Side-chain preferences of a minibinder for a DUF6894 domain

The starting design is an 83-residue minibinder that lays its first strand and two helices against a DUF6894 domain-containing protein from Alphaproteobacteria.

Target sequence: MPRFFFHIRDSDSFEIDPEGVEFDSVEDAIVDAKAAAREMMAEMLRTGQPLDGQRFEIADERGRVIEILPFRSVLNLQ

Starting design: NPSSGLRIVFEYVYEDDDGKTVRLAIYMDEDDSDEDIVEALSSGIESASDALERASPGDEELRENLEIIIEIFEDAKEGVEQQ

The predicted pose of the binder on its target:
Amino acid sequence: MPRFFFHIRDSDSFEIDPEGVEFDSVEDAIVDAKAAAREMMAEMLRTGQPLDGQRFEIADERGRVIEILPFRSVLNLQ
Amino acid sequence: NPSSGLRIVFEYVYEDDDGKTVRLAIYMDEDDSDEDIVEALSSGIESASDALERASPGDEELRENLEIIIEIFEDAKEGVEQQ
């Protein structure tokens, strides 16, 4: 199974996911990343951190960013 | 520092049935206690719940977003209370 890495980027920081997670497809990784984004938003609120444009950068095993998922994308925005 | 800086930690902007722009926001200070954070989240849950009650039954996107927001706020509030 392919392995995907869920790096976290905001305006002035970048947090590398050194371990990654295996999924059958990138579509499955995106579903998981959305659930993780909801958890991250709750954690940030719990600690008083502003939701300031944080996003997942989903990368493959070669380090190529294949999807960008803003945490706020858990909402159905038009 | 005698002055504190309130800042927006969450914001959701939508239009109500009258076309009026409505803003659901949570403000926090870096120095807020756990009790202050719980109070801010409780106020946010109340505001989002009121918005959900007033939302048009046909506006599925707005209603789904408000439900997601309430879940996020409740999870955050529960996490603070269980520390």
């Amino acid at each position: 199974m392919p392995r995907f890495f869920f790096h976290i980027r905001d305006s002035d920081s970048f947090e590398i996911d050194p371990e990654g997670v295996e999924f059958d497809s990138v579509e499955d990784a995106i579903v998981d990343a959305k659930a993780a984004a909801r958890e991250m938003m709750a954690e940030m609120l719990r600690t008083g951190q502003p939701l300031d444009g944080q996003r997942f950068e989903i990368a493959d095993e070669r380090g190529r960013v294949i999807e960008i998922l803003p945490f706020r994308s858990v909402l159905n925005l038009q | 520092n005698p002055s504190s800086g309130l800042r927006i930690v969450f914001e959701y902007v939508y239009e109500d049935d009258d076309g009026k722009t409505v803003r659901l926001a949570i403000y926090m200070d870096e120095d807020d206690s756990d009790e202050d954070i719980v109070e801010a989240l409780s106020s946010g849950i109340e505001s989002a719940s009121d918005a959900l009650e007033r939302a048009s039954p046909g506006d599925e996107e707005l209603r789904e977003n408000l439900e997601i927001i309430i879940e996020i706020f409740e999870d955050a509030k529960e996490g603070v209370e269980q520390q």

The binder's first strand runs beside the target's loop at Pro50 and Leu51. Its helices meet the target helix bearing Arg38, Met41, Ala42, Leu45 and Arg46, and the second also reaches the target's tail, Leu75 to Gln78. All structures and binding outcomes here are computed predictions, not measurements. Each candidate carries mutations in the binder and is compared with the parent sequence, the best design so far.

The Arg7Gln+Gly79Leu variant is likely to bind about as well as the parent sequence, which is kept. On the first strand, Gln7 rests on the target's Pro50 as arginine does. In the second helix, Leu79 covers the target's Ala42 and Arg46, where glycine only grazes Arg46, while the binder's Phe10 loses touch with the target's Met41.

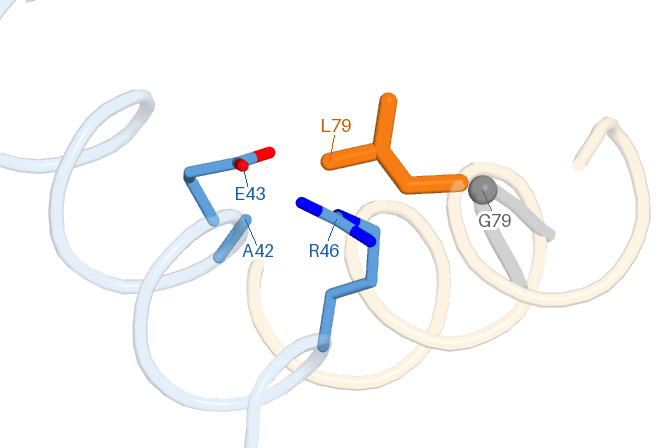
Gly79Leu near the target's Ala42, Glu43 and Arg46, with the old side chain gray, the new one orange and target residues blue. Each close-up shows one of several predicted models, with close polar atoms joined by dashes; a bond that most other predictions lack is treated as absent in the text.

Carrying Phe10Gly+Ile72Tyr, the design is probably a far weaker binder, and it is discarded. In the parent, Phe10 on the first strand and Ile72 on the second helix both lie against the target's Met41, with Ile72 also on Ala42. The variant has no reliable bound model. Glycine may hollow out this nonpolar patch, or tyrosine may crowd it.

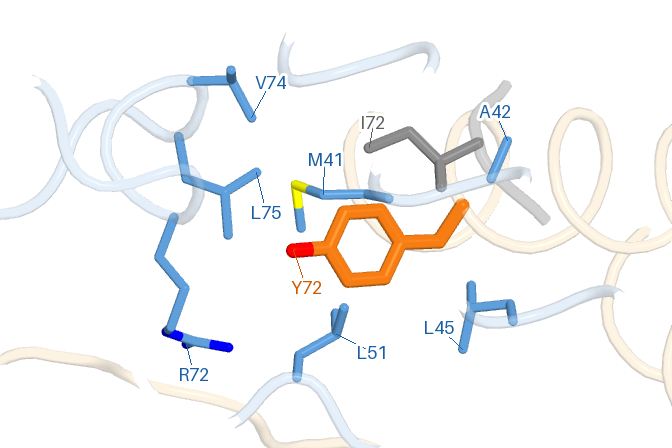
Ile72Tyr laid onto the parent's pose, near the target's Met41, Ala42, Leu45 and Leu75.

Due to Phe10Gln+Glu71Thr, the predicted interaction is severely undermined, and the pair is dropped. No convincing complex emerges. Glutamine puts a polar amide where a ring meets the target's Met41, and threonine cannot keep the second helix's salt bridge to the target's Arg38. Either could be responsible.

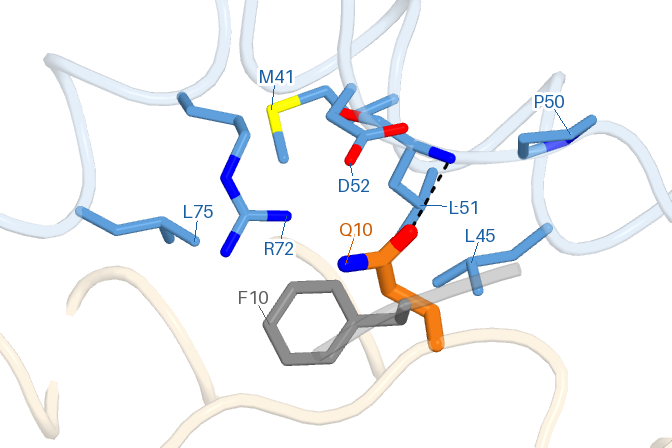
Phe10Gln near the target's Met41, Leu45, Leu51 and Leu75.

Should Arg7Leu+Phe73Leu be made, recognition of the target is expected to deteriorate, so the parent stands. Leu7 only skims the target's Gly48 and Pro50, and Leu73, in the second helix, scarcely reaches the Leu45 that phenylalanine covers. The binder's Leu41 and Phe10 also slip off the target's Leu45 and Met41, although its Ile72 gains Arg38. Thinner packing around Leu45 is a plausible cause.

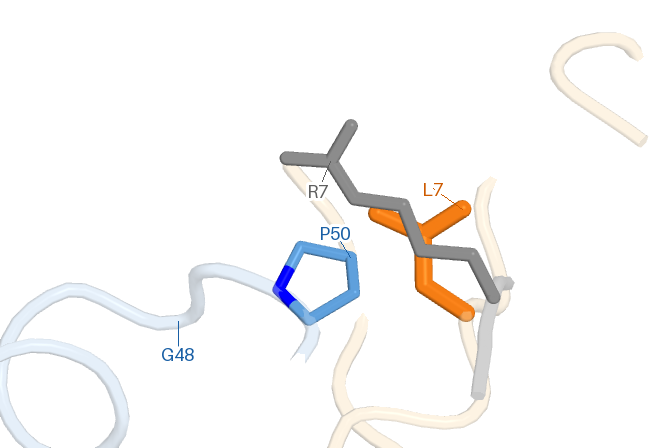
Arg7Leu beside the target's Gly48 and Pro50.

The Glu71Leu+Phe73His variant is likely to bind far less avidly than the parent and is rejected. Its placement on the target is uncertain. Leucine removes the charge that pairs with the target's Arg38, while histidine offers the target's Leu45 a smaller, more polar ring.

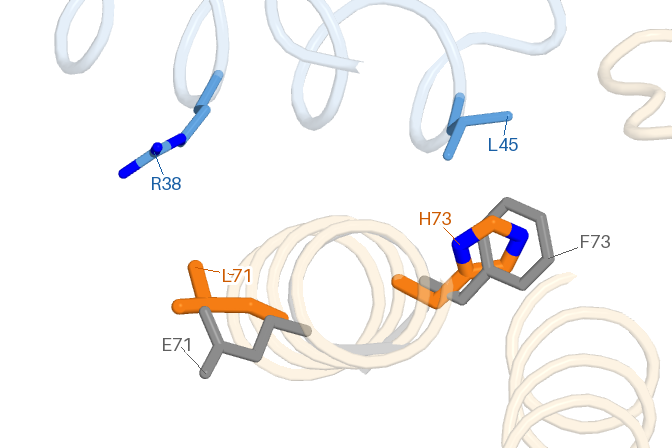
Phe73His and Glu71Leu with the target's Arg38 and Leu45.

Carrying Ala76Lys+Gln83Val, the design is probably a much weaker binder, and it is set aside. In the parent, Ala76 of the second helix sits against the target's Ala42, while the terminal Gln83 only brushes Arg46. No dependable pose is found, perhaps because a long, charged lysine cannot fit where a methyl group does.

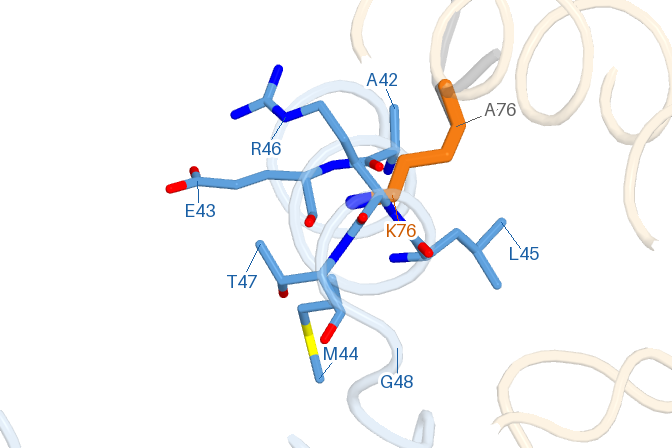
Ala76Lys laid onto the parent's pose, near the target's Ala42, Leu45 and Arg46.

Due to Phe10His+Asp75Phe, the modelled interaction is badly undermined, and neither mutation is kept. Histidine adds polarity beside the target's Met41, and phenylalanine adds bulk where the second helix's Asp75 hardly meets Ala42. Without a credible complex, their effects cannot be separated.

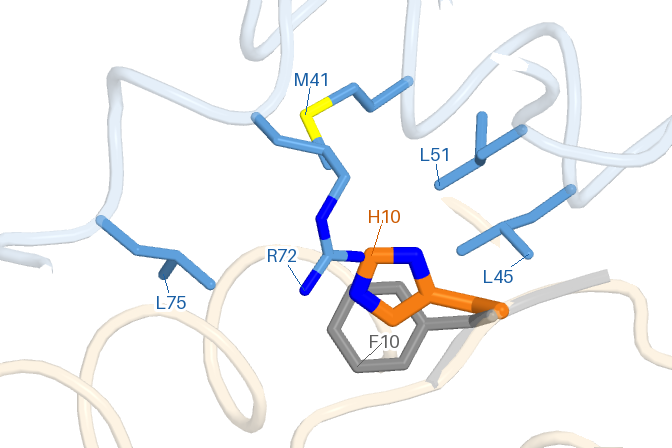
Phe10His laid onto the parent's pose, near the target's Met41, Leu45, Leu51 and Leu75.

Should Arg7Gln+Leu41Gln be made, recognition is predicted to deteriorate sharply, so the parent is retained. The variant finds no settled pose. Because Gln7 is tolerated in an earlier candidate, suspicion falls on Gln41, which replaces a first-helix leucine lying against the target's Leu45 with a polar group.

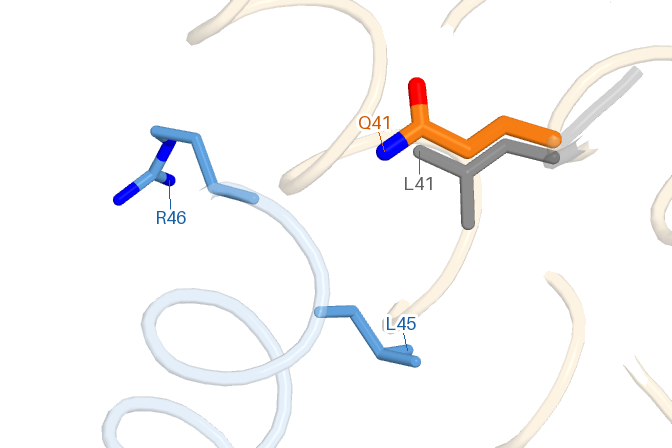
Leu41Gln near the target's Leu45 and Arg46.

The Leu41Trp+Asn65Ile variant is likely to bind far less avidly and is not pursued. In the parent, Asn65 of the second helix lies against the target's Leu75 and Asn76 and hydrogen bonds to the latter's backbone. Isoleucine's side chain cannot make that bond, and tryptophan may be too large beside the target's Leu45. No trustworthy model distinguishes these explanations.

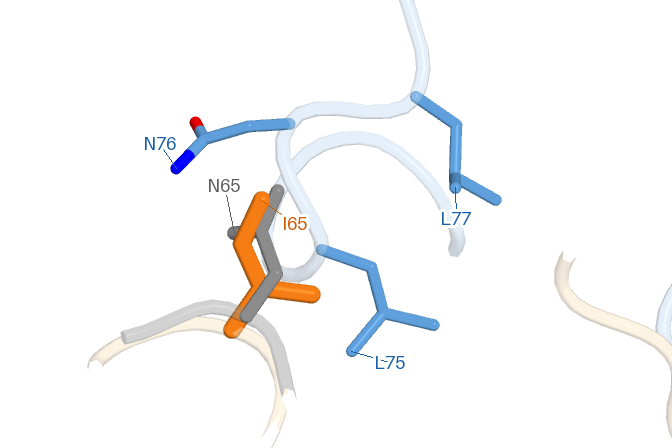
Asn65Ile near the target's Leu75, Asn76 and Leu77.

Carrying Glu71Asp+Asp75Glu, the design is probably no different a binder from the parent, which stays. Asp71 preserves the salt bridge to the target's Arg38, and the longer Glu75 now lies against Ala42. Charge appears to matter more than length at binder position 71.

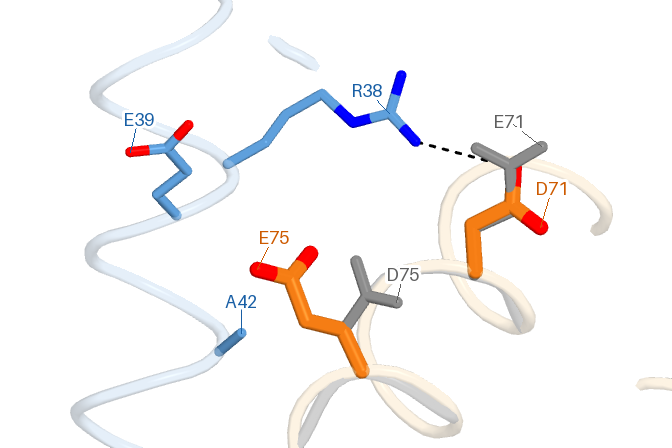
Asp75Glu and Glu71Asp with the target's Arg38, Glu39 and Ala42.

Due to Val9Thr+Tyr12Ile, the predicted interaction is greatly undermined, and both mutations are abandoned. On the parent's first strand, Val9 nestles against the target's Leu45 and Gly48 to Pro50 and forms a backbone hydrogen bond with Leu51, while Tyr12 covers Leu75 and Leu77. The variant cannot be placed reliably, possibly because of a hydroxyl in the valine's snug site or the loss of the ring.

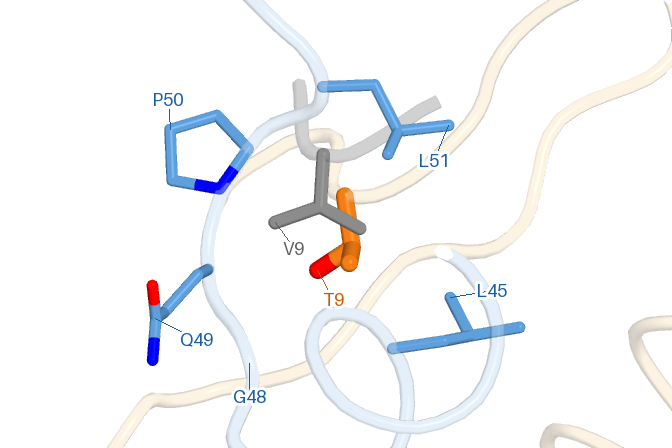
Val9Thr near the target's Leu45, Gly48, Gln49, Pro50 and Leu51.

Should Glu71Asp+Gly79Tyr be made, recognition is expected to deteriorate greatly, so the parent is unchanged. No clear binding mode remains. Since Asp71 can pair with the target's Arg38, tyrosine is the likelier cause: the space beside the target's Arg46 accepts leucine but perhaps not a large ring.

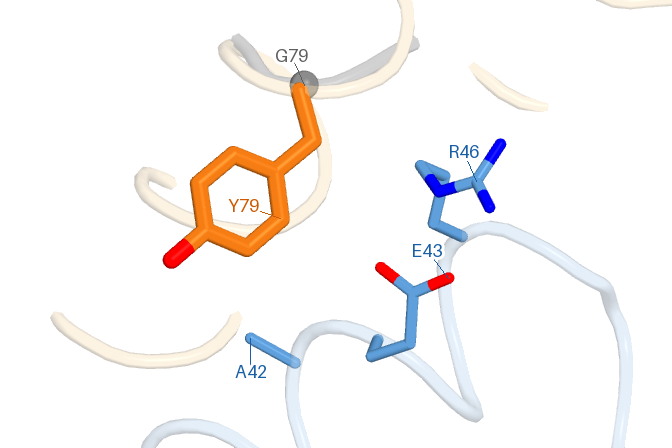
Gly79Tyr near the target's Ala42, Glu43 and Arg46.

The Ile37Phe+Glu61Lys variant is likely to bind much less avidly and is discarded. In the parent, Ile37 of the first helix leans on the target's Arg46, while Glu61 of the second touches Asn76 and hydrogen bonds to Gln78. The variant's pose is unresolved, and either the rigid ring or the reversed charge could be at fault.

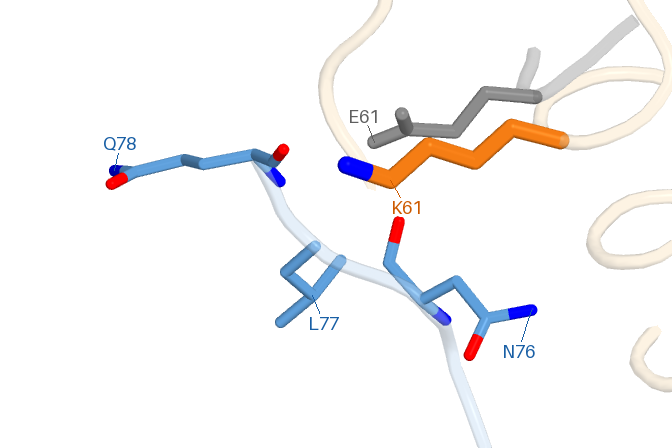
Glu61Lys near the target's Asn76, Leu77 and Gln78.

Carrying Leu41Ala+Glu64Leu, the design is probably a far weaker binder, and it goes no further. Alanine shortens the side chain meeting the target's Leu45, and leucine removes the hydrogen bond from the second helix's Glu64 to the target's Asn76. Both losses could contribute to the lack of a reliable complex.

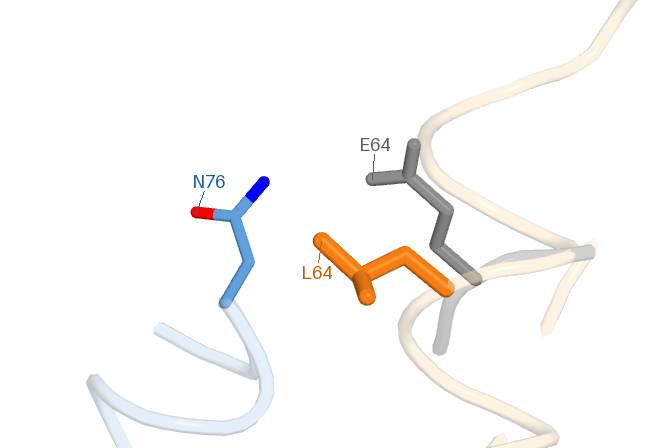
Glu64Leu beside the target's Asn76.

With Tyr12Trp+Glu61Met, the predicted interaction is essentially undisturbed, and the parent is kept. Trp12 still covers the target's Leu75 and Leu77. Met61 touches Asn76 and Gln78 without glutamate's hydrogen bond, which thus seems dispensable here. Elsewhere, the binder's Arg7 bonds to the target's Gly48 backbone, Ile72 gains Arg38, and Phe10 leaves Met41.

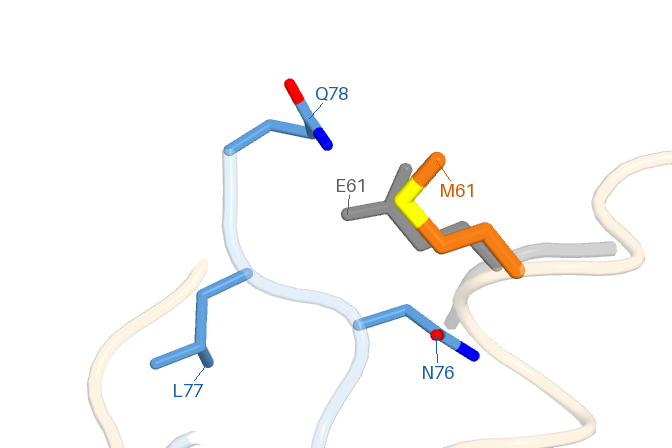
Glu61Met near the target's Asn76, Leu77 and Gln78.

Should Ile37Arg+Ile69Leu be made, recognition is predicted to improve, and this candidate becomes the parent sequence. Where isoleucine simply leans on the target's Arg46, Arg37 hydrogen bonds to the backbone of Arg46 and Thr47 and lies against Thr47. Carbonyls at the end of a helix are natural partners for arginine, which may explain the gain. However, Leu69, which keeps the second helix's contact with the target's Leu75, could also contribute. The binder's Val9 loses contact with Leu45.

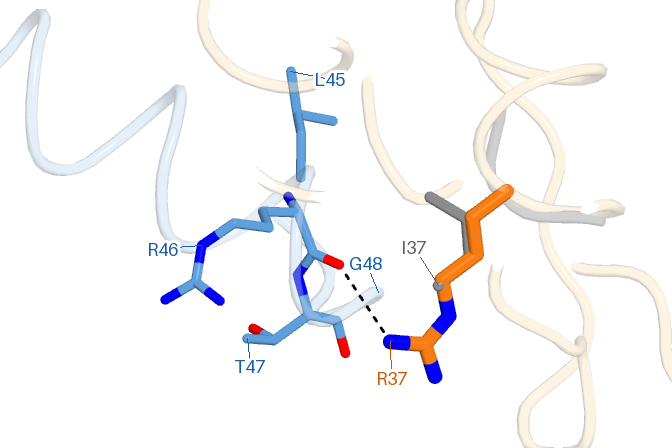
Ile37Arg near the target's Leu45, Arg46, Thr47 and Gly48.

The Ala76Ser+Gly79Ala variant is likely to bind about as well as this new parent and is not adopted. Ser76 stays against the target's Ala42 and trades alanine's contact with Leu45 for hydrogen bonds to the backbone of Ala42 and Arg46. Ala79 meets Arg46, and the binder's Gln83 bonds to it, while Phe10 leaves Met41. The gains and losses may simply offset each other.

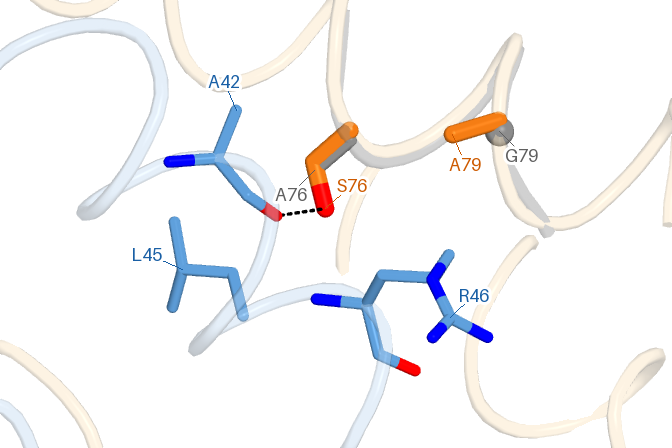
Ala76Ser and Gly79Ala with the target's Ala42, Leu45 and Arg46.

Carrying Met28Gln+Asn65Asp, the design is probably a stronger binder than the parent, and both mutations are kept. On the second strand, methionine only grazes the target's Leu45 and Gly48, whereas Gln28 rests on Gly48 and hydrogen bonds to its backbone. Asp65 retains asparagine's contacts and adds bonds to the target's Asn76 and the Leu77 backbone, as suits a carboxylate facing exposed amides. The binder's Tyr12 and Val13 now engage Gln78 and its Ile26 meets Leu45, though Arg37 no longer lies against Thr47. Neither mutation can be credited alone.

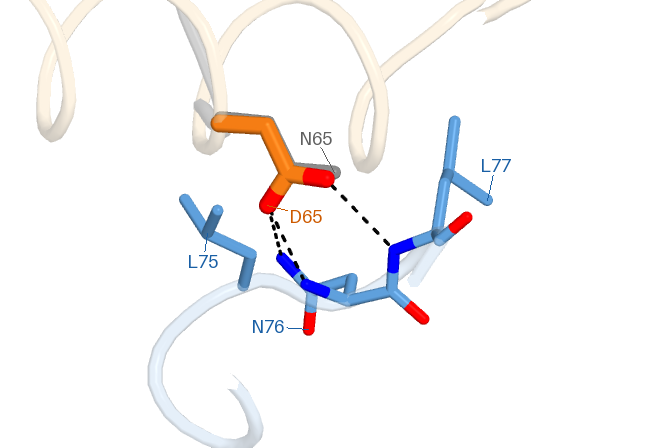
Asn65Asp near the target's Leu75, Asn76 and Leu77.

The best design overall carries Met28Gln+Ile37Arg+Asn65Asp+Ile69Leu. It is predicted to bind far better than the starting design, with a confidently modelled interface.

Final design: NPSSGLRIVFEYVYEDDDGKTVRLAIYQDEDDSDEDRVEALSSGIESASDALERASPGDEELREDLEILIEIFEDAKEGVEQQ

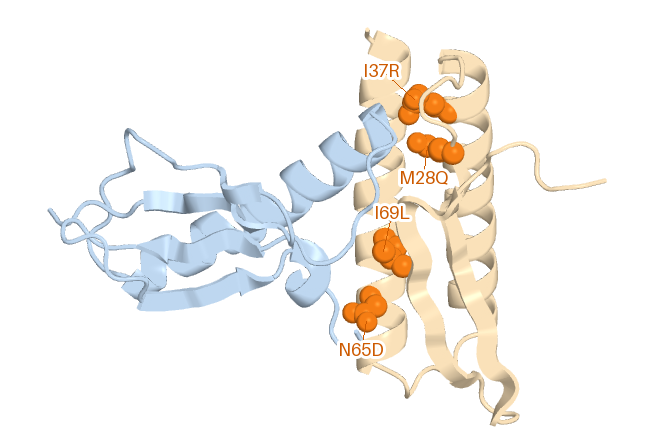
The final complex, with the target pale blue, the binder pale orange and side chains that differ from the start as orange spheres.

The predictions favor a nonpolar center covering the target's Met41, Ala42, Leu45, Leu51 and Leu75, supplied by the binder's Phe10, Leu41, Leu69, Ile72 and Phe73. They also favor Val9 against the target's Pro50 loop, an aromatic ring at binder position 12, a small residue at 76, and an acid at 71 facing the target's Arg38. Around this center, the predicted gains accompany polar side chains that reach the target's backbone: Gln28, Asp65 and Arg37, although the arginine is not among the main contacts of the final model.

Changes to avoid appear to be shrinking the central side chains or making them polar, removing the acid at binder position 71, losing hydrogen bonding at 65, and placing lysine at 76 or tyrosine at 79. Because every mutation is assessed alongside another, these preferences remain inferences.